# Nanobody substitutions against a winged helix-turn-helix regulator

Target, a winged helix-turn-helix transcriptional regulator from Oscillospiraceae: MSELGDMPRISYPVSTLYRRMQRYLSRKLAEEGLPVEAGQLPALLHTYWHPGITQDGIAAGVGIDKGTAARALARLEELSLICRVPDEVDKRVRRIHLTEQGLAIRQQVMDIYSQMYEILYQGLSQQEIAQAAALLGQLSENMHRHLRDTCRGKRQP

Starting nanobody: QVQLQESGGGLEQAGDSLRLSCAASGLTDNSGSMGWFRQAPGKEREFVAYIYLSVGTAYYTNSVKGRFTISRDNAKNTVYLQMNSLKPEDTAVYYCARVPPMFGYFSESNVQYWGQGTQVTVSS

Predicted structure:
């Protein structure tokens, strides 16, 4: 803390931005009559871009613990947007696939995100947007590496 | 179908230079990012460099800053990694990767398409 001095802290701006985006997404999903909840969208998005991804891959991609990923995927499966299929080689592994219904709403979901980013990026140049994305990515990877190293290096007494 | 094809790997001596290429076929836009990861024997795959395709802004891991330069040629859907002042610790399989714009930053967990990898070996 002493080495940080009066450096600006970012945790509050990050969490506030996240909550405001979640409120926007929740409203837009309801307006479009889509049954998916905003909290489940990151898992659904990763499935759109990574068909056949494992449940562990979803957790890693979204940055959430395995239990939270399992609950989001279970909800998406209840909604008939995805299905979980045992891997052909290792039957303990579950692979995530989109259903016909999950594919049918893809464009609506993408349009909602496009509208959100148009709002978010008002007043920013393309260079500023790229820099913000890169800086947030670096911060996220620093924390991810620490959490992974602490878990692996954890020598419980 | 999008495919990433690396080329340019090989055996070099320390201090030499090497240029990697990654040609993307089937890619319909110049959005998101492309870049490189590498994996040395017995080590985890690590980020090397990436570039946002639309704006051309590039980012590097600390160990390669000043030595490696990533660039793109959007007309050819190709990304290049110029590796100067090679060191034995640069020895690895180099994987080209593409991250779609939806995920924002170049991270292994966000990669949609991987190349098959090209070996770079730097002898001392």
């Amino acid at each position: 803390m002493s080495e940080l001095g009066d450096m600006p802290r970012i945790s509050y701006p990050v969490s506030t931005l996240y909550r405001r985006m979640q409120r926007y997404l929740s409203r837009k999903l309801a307006e479009e009559g889509l049954p998916v909840e905003a909290g489940q969208l990151p898992a659904l998005l990763h499935t759109y871009w990574h068909p056949g991804i494992t449940q562990d891959g979803i957790a890693a991609g979204v940055g959430i613990d395995k239990g939270t990923a399992a609950r989001a995927l279970a909800r998406l499966e209840e909604l008939s947007l995805i299905c979980r299929v045992p891997d052909e080689v290792d039957k303990r592994v579950r692979r995530i696939h989109l259903t016909e219904q999950g594919l049918a709403i893809r464009q609506q979901v993408m349009d909602i995100y496009s509208q959100m980013y148009e709002i978010l990026y008002q007043g920013l140049s393309q260079q500023e947007i790229a820099q913000a994305a890169a800086l947030l990515g670096q911060l996220s990877e620093n924390m991810h590496r620490h959490l992974r190293d602490t878990c692996r290096g954890k020598r419980q007494p | 179908q999008v495919q990433l094809q690396e080329s340019g790997g090989g055996l070099e001596q320390a201090g030499d230079s090497l240029r990697l290429s990654c040609a993307a076929s089937g890619l319909t836009d110049n959005s998101g990012s492309m870049g490189w990861f590498r994996q040395a024997p017995g080590k985890e795959r690590e980020f090397v460099a990436y570039i946002y395709l639309s704006v051309g802004t590039a980012y590097y891991t600390n160990s390669v800053k000043g030595r490696f330069t990533i660039s793109r040629d959007n007309a050819k859907n190709t990304v290049y990694l110029q590796m100067n002042s090679l060191k034995p610790e640069d020895t690895a399989v180099y994987y080209c990767a593409r991250v779609p714009p939806m995920f924002g930053y170049f991270s292994e967990s966000n990669v949609q398409y991987w190349g098959q990898g090209t070996q770079v070996t730097v002898s001392s």

The site is mostly helical. The binder's CDR3 covers target Leu45, His46, Trp49, His50 and Tyr113 and reaches Gly137 and Ser140. CDR2 lies along target Gln126 to Ala134, while framework Glu44 forms salt bridges with target Arg148 and Arg152. Numbering is sequential along each chain, not an antibody scheme.

All structures and outcomes here are computed, not measured. Each mutant is built on, and compared with, the incumbent, the best design so far.

## CDR3 around the target's His46 and Trp49

The p.Met102Gly, p.Phe103Tyr mutant is predicted to perform far worse than the starting design. Met102 packs against target Leu45, Trp49 and Tyr113, and Phe103 against Leu45, His46 and Trp49. The mutant has no reliable pose, plausibly because glycine empties a hydrophobic contact, although the tyrosine's added hydroxyl may contribute.

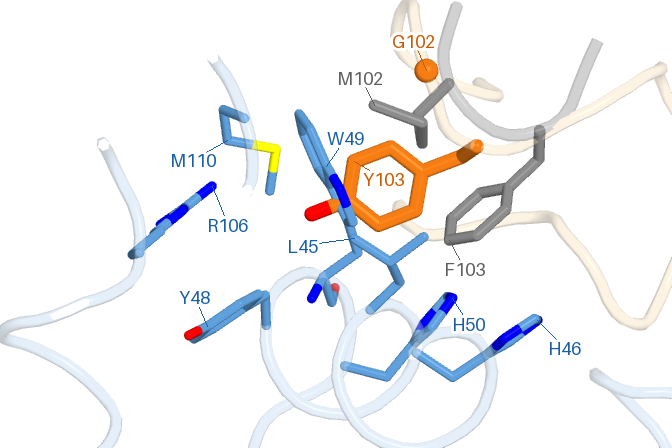
p.Met102Gly and p.Phe103Tyr, laid onto the earlier pose near target Leu45, His46 and Trp49, with old side chains gray, new ones orange and target residues blue. In every panel, a dashed line is a polar contact in that particular model; the text goes by what most predictions agree on, which may be fewer bonds.

The predicted effect of p.Ser109Asn with p.Asn110Tyr is stronger binding, and this mutant becomes the incumbent. Asn109 packs against target Ala60, which serine only grazes. Tyr110 trades a hydrogen bond to target His46 for packing on His46 and Gly61, plus a backbone hydrogen bond to His50. Binder Phe103 shifts from target Leu45 to His50, and Tyr105 gains a hydrogen bond to target Glu141. The larger side chains appear to cover this surface more fully.

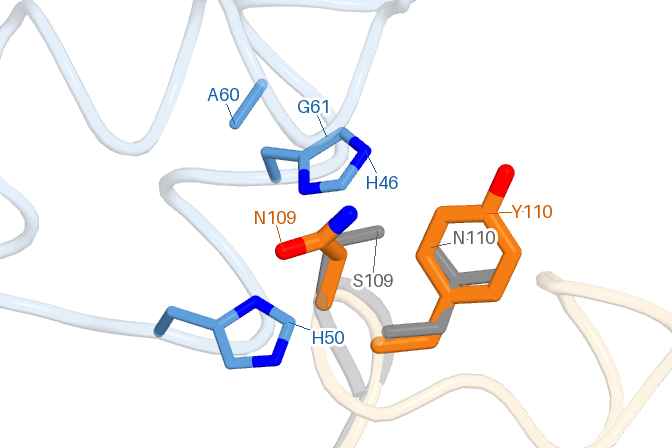
p.Ser109Asn and p.Asn110Tyr beside target His46, His50, Ala60 and Gly61.

## CDR2 and CDR3 along the target helices

The p.Tyr59Trp, p.Pro100Phe mutant is expected to bind far less tightly than the incumbent. Tyr59 rests on target Ala134 and Pro100 on target Trp49, but no dependable pose emerges after substitution. Either larger ring could crowd the interface, and losing proline may loosen CDR3.

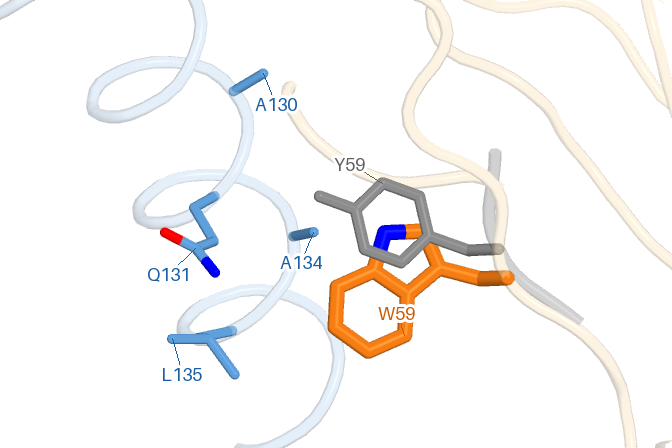
p.Tyr59Trp near target Ala130, Gln131 and Ala134.

With p.Thr57Val and p.Met102Phe, the modelled binder grips the target better, and both are carried forward. Valine gives up threonine's hydrogen bond to target Gln127 and only brushes that residue. Phe102 keeps methionine's partners, target Leu45, Trp49 and Tyr113, where a rigid ring may fit better than a flexible chain. Binder Asn109 also gains target Gly61, while Gln112 loses its packing on Trp49. Neither substitution can be credited alone.

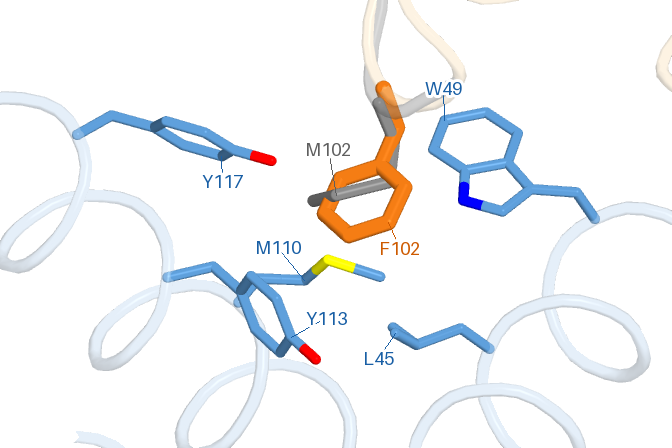
p.Met102Phe among target Leu45, Trp49, Met110 and Tyr113.

Predicted binding by the p.Tyr59Arg, p.Gly104Arg mutant trails the incumbent's by a wide margin. The original residues lie against small target alanines, Tyr59 on Ala134 and Gly104 just reaching Ala133. The mutant cannot be placed with confidence, and two long, charged side chains probably suit this nonpolar patch poorly.

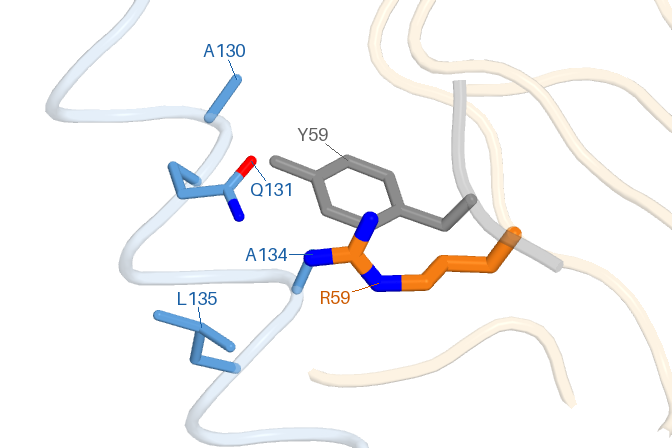
p.Tyr59Arg near target Ala130, Gln131 and Ala134.

Together, p.Val55Ser and p.Val57Ala are a predicted loss for binding. Ser55 still packs against target Gln126, and the faint contact at binder position 57 moves from target Gln127 to Ala130. The contacts explain little, although both substitutions remove nonpolar surface from CDR2.

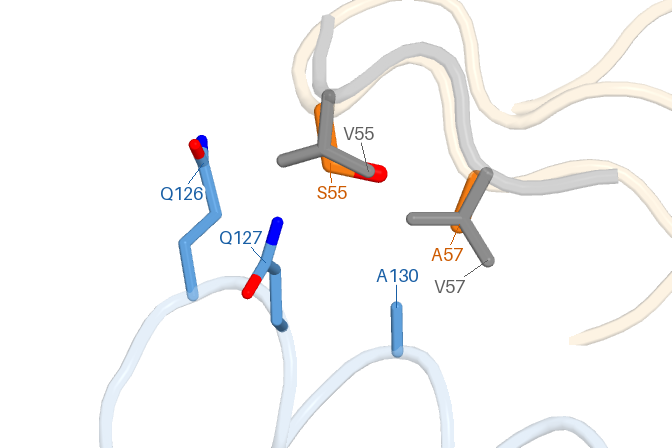
p.Val55Ser and p.Val57Ala beside target Gln126, Gln127 and Ala130.

The p.Phe102Leu, p.Ser107Gln mutant is computed to perform worse than the incumbent. Leu102 retains target Leu45 and Trp49 but exchanges Tyr113 for Met110. Gln107 packs against and hydrogen-bonds to target Glu141, which serine only skims. Binder Gln112 regains target Trp49, but Glu44 loses its salt bridge to Arg152 and Asn109 leaves Gly61. The new contacts apparently do not offset these losses and that of the ring.

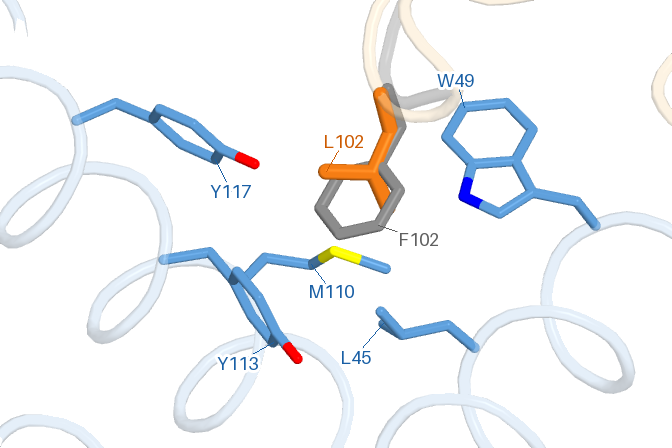
p.Phe102Leu among target Leu45, Trp49, Met110 and Tyr113.

The expected effect of p.Tyr59Ile with p.Gly104Asn is much weaker binding. Locally little changes: Ile59 packs on target Ala134, and Asn104 hardly reaches Ala133. Elsewhere, new contacts form with target Ala130 and Trp49, but binder Glu44 loses Arg152, Phe103 loses His50 and Asn109 loses Gly61. This suggests a shifted pose, perhaps because CDR3 needs glycine's backbone freedom.

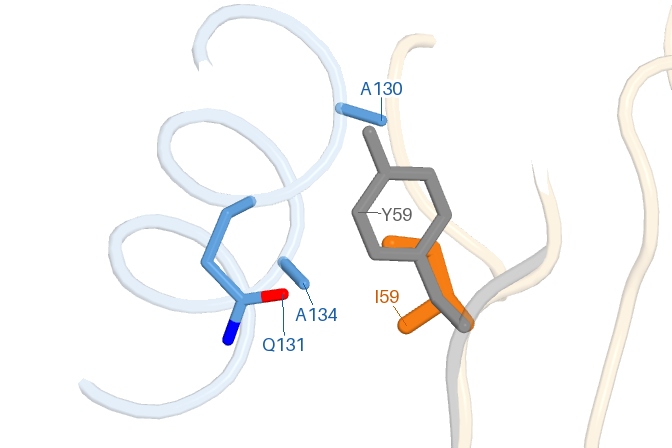
p.Tyr59Ile near target Ala130, Gln131 and Ala134, with the old binder laid onto the new pose.

## The His50 surface and the Gln126 to Ala134 stretch

The p.Val57Leu, p.Phe103Leu mutant is expected to bind far less tightly than the incumbent. Leu57 makes only glancing contact with target Gln127 and Ala130. Phe103 spans target His46, Trp49 and His50, whereas Leu103 keeps Trp49 alone. Binder Val111 loses its backbone hydrogen bond to target His50, although Tyr105 gains a hydrogen bond to Ser140. Leucine seems unable to replace a flat ring among these aromatic side chains.

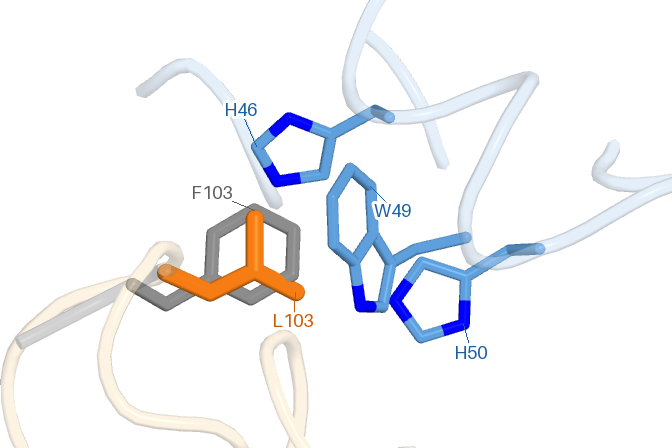
p.Phe103Leu beside target His46, Trp49 and His50.

With p.Tyr59Leu and p.Tyr110Ser, the modelled grip is much worse. Leu59 preserves packing on target Ala134, and binder Val57 gains Ala130. Ser110, however, loses tyrosine's packing on target His46 and Gly61, and the backbone hydrogen bonds from binder positions 110 and 111 to target His50 both disappear. The ring may help hold this stretch of CDR3 in place.

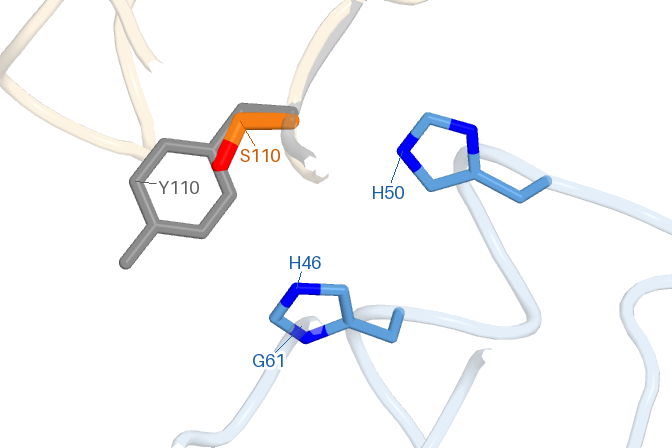
p.Tyr110Ser beside target His46, His50 and Gly61.

Predicted binding by the p.Gly104Pro, p.Asn109Val mutant falls far short of the incumbent's. Gly104 sits at the edge of target Ala133, and Asn109 packs on target Ala60 and Gly61. No trustworthy pose remains. Proline could distort the loop, or branched valine could fit poorly against the helix.

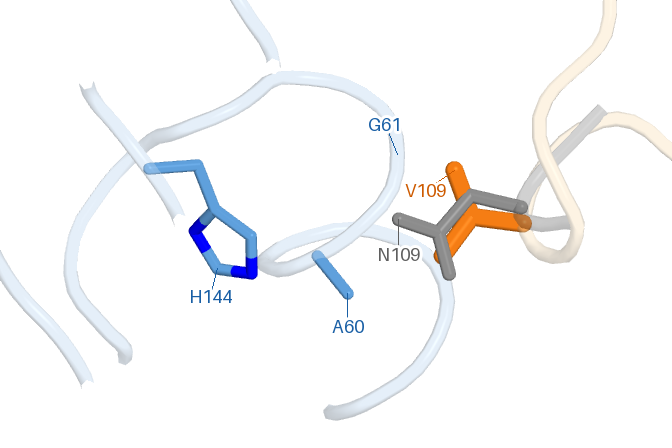
p.Asn109Val near target Ala60, Gly61 and His144.

The pair p.Ser33Thr and p.Tyr59Ser is a predicted gain for binding and yields a new incumbent. Position 33, in CDR1, has no persistent target contact before or after, and Ser59 gives up tyrosine's packing on target Ala134. Binder Val57 now packs on target Ala130 and Gln131. A small residue at 59 may let CDR2 settle closer, although an indirect effect of Thr33 is also possible.

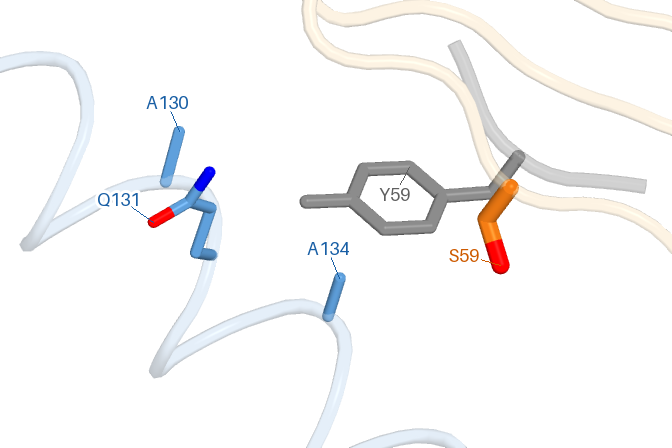
p.Tyr59Ser near target Ala130, Gln131 and Ala134.

The p.Phe103Thr, p.Val111Leu mutant is computed to perform far worse than this incumbent. Phe103 packs on target His46, Trp49 and His50, and Val111 bonds to His50 through its backbone. The mutant lacks a reliable pose. Leucine can in principle make the same backbone bond, so the missing ring is the likelier cause.

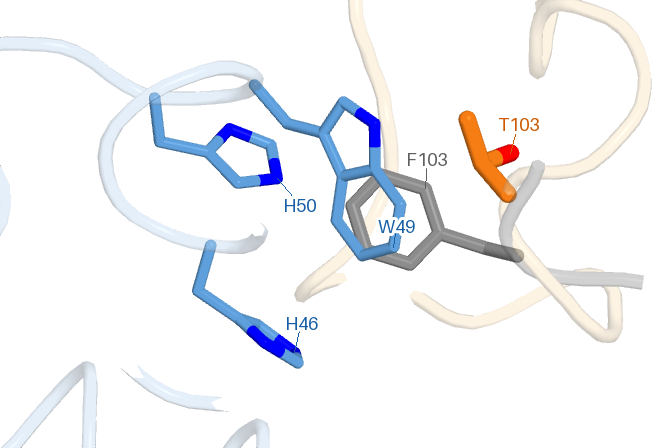
p.Phe103Thr beside target His46, Trp49 and His50.

The predicted effect of p.Val55Gly with p.Gln112Ser is far weaker binding. Gly55 keeps only a trace of valine's contact with target Gln126, while binder position 112 remains marginal to target Trp49 and His50. Binder Tyr52 also loses target Ala134, Val57 loses Gln131, and Tyr105 loses its hydrogen bond to Glu141. Removing the valine side chain may unseat CDR2.

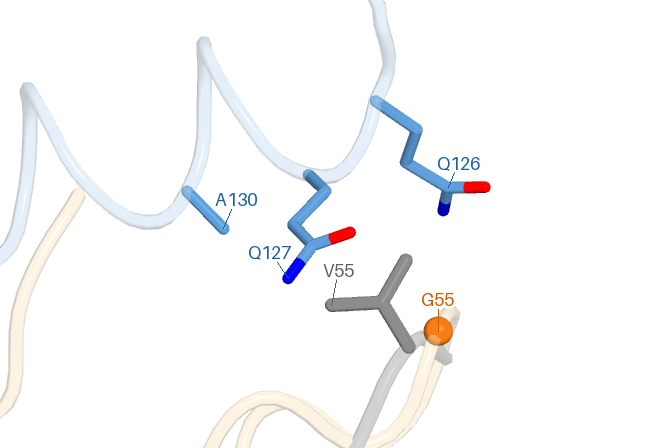
p.Val55Gly beside target Gln126, Gln127 and Ala130.

## Binder positions 102, 110 and 57

The p.Phe102Gly, p.Tyr110Asn mutant is expected to bind far less tightly than the incumbent. It removes one ring from target Leu45, Trp49 and Tyr113 and another from His46 and Gly61. As with the earlier Gly102 mutant, no credible pose emerges, consistent with a need for hydrophobic bulk at 102.

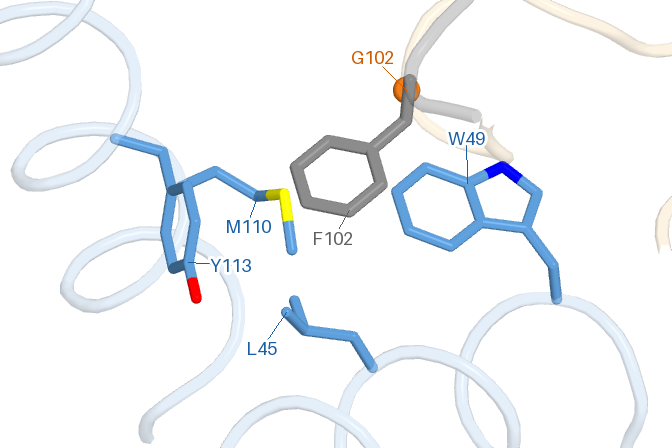
p.Phe102Gly, laid onto the earlier pose, among target Leu45, Trp49, Met110 and Tyr113.

With p.Phe102Tyr and p.Tyr110Ile, the modelled binder grips much worse. Tyr102 retains only target Trp49, and Ile110 only target Gly61. Binder Pro101 and Gln112 gain contacts with Trp49, but Tyr105 and Ser107 lose their hydrogen bonds to target Glu141. A hydroxyl may be unwelcome in the nonpolar recess around binder position 102, and isoleucine lacks a flat face for target His46.

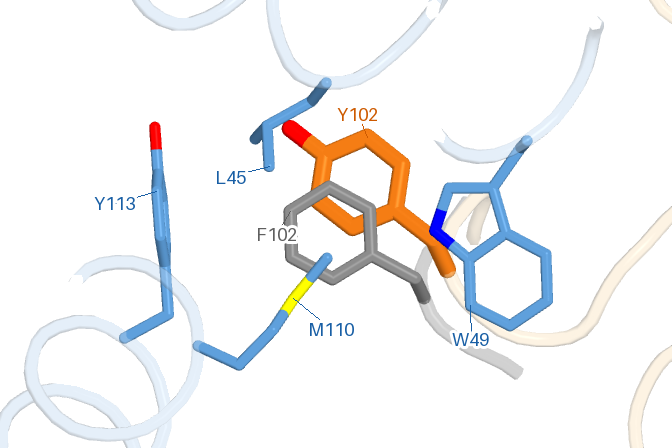
p.Phe102Tyr among target Leu45, Trp49, Met110 and Tyr113.

Predicted binding by the p.Val57Thr, p.Tyr110Asn mutant lags far behind the incumbent's. Val57 packs on target Gln127, Ala130 and Gln131, and Tyr110 on His46 and Gly61; the mutant has no dependable pose. Both substitutions restore residues that make hydrogen bonds in earlier designs, so the later interface may have come to rely on packing at these positions.

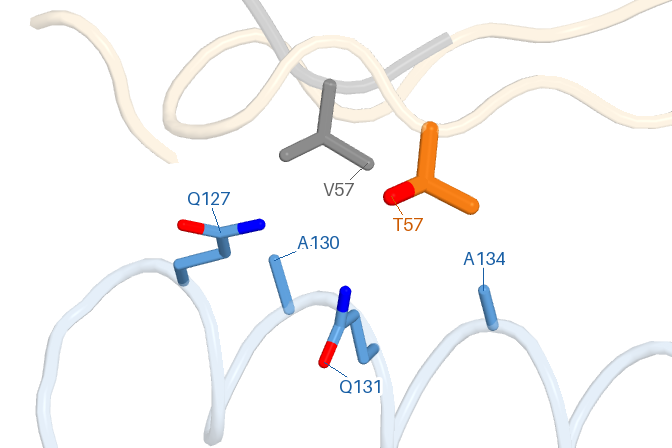
p.Val57Thr near target Gln127, Ala130, Gln131 and Ala134.

## The complex and its requirements

The best design overall carries p.Ser33Thr, p.Thr57Val, p.Tyr59Ser, p.Met102Phe, p.Ser109Asn and p.Asn110Tyr. It is predicted to bind far better than the starting nanobody, with a confidently modelled interface.

Final sequence: QVQLQESGGGLEQAGDSLRLSCAASGLTDNSGTMGWFRQAPGKEREFVAYIYLSVGVASYTNSVKGRFTISRDNAKNTVYLQMNSLKPEDTAVYYCARVPPFFGYFSENYVQYWGQGTQVTVSS

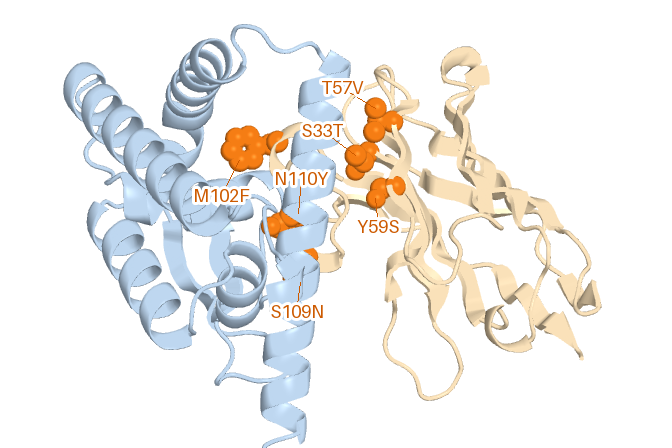
The final complex, with the target pale blue, the binder pale orange and side chains that differ from the start as orange spheres.

Because substitutions come in pairs, preferences at single positions are inferences. The predictions favor three aromatic residues in CDR3: Phe102 against target Leu45, Trp49 and Tyr113; Phe103 against His46, Trp49 and His50; and Tyr110 against His46 and Gly61. Around them, the favored binder keeps Pro100 on target Trp49, Asn109 on Ala60 and Gly61, and backbone hydrogen bonds from positions 110 and 111 to His50. Binder Tyr105 and Ser107 hydrogen-bond to target Glu141, and Glu44 pairs with Arg148 and Arg152.

In CDR2, the predictions favor compact nonpolar valines at 55 and 57 along target Gln126 to Gln131, Tyr52 over Ala130 and Ala134, and a small serine at 59. They argue against replacing Gly104, trimming the CDR2 valines, placing tryptophan, arginine, isoleucine or leucine at 59, adding a hydroxyl to Phe102, or exchanging any of those three CDR3 rings for a smaller side chain.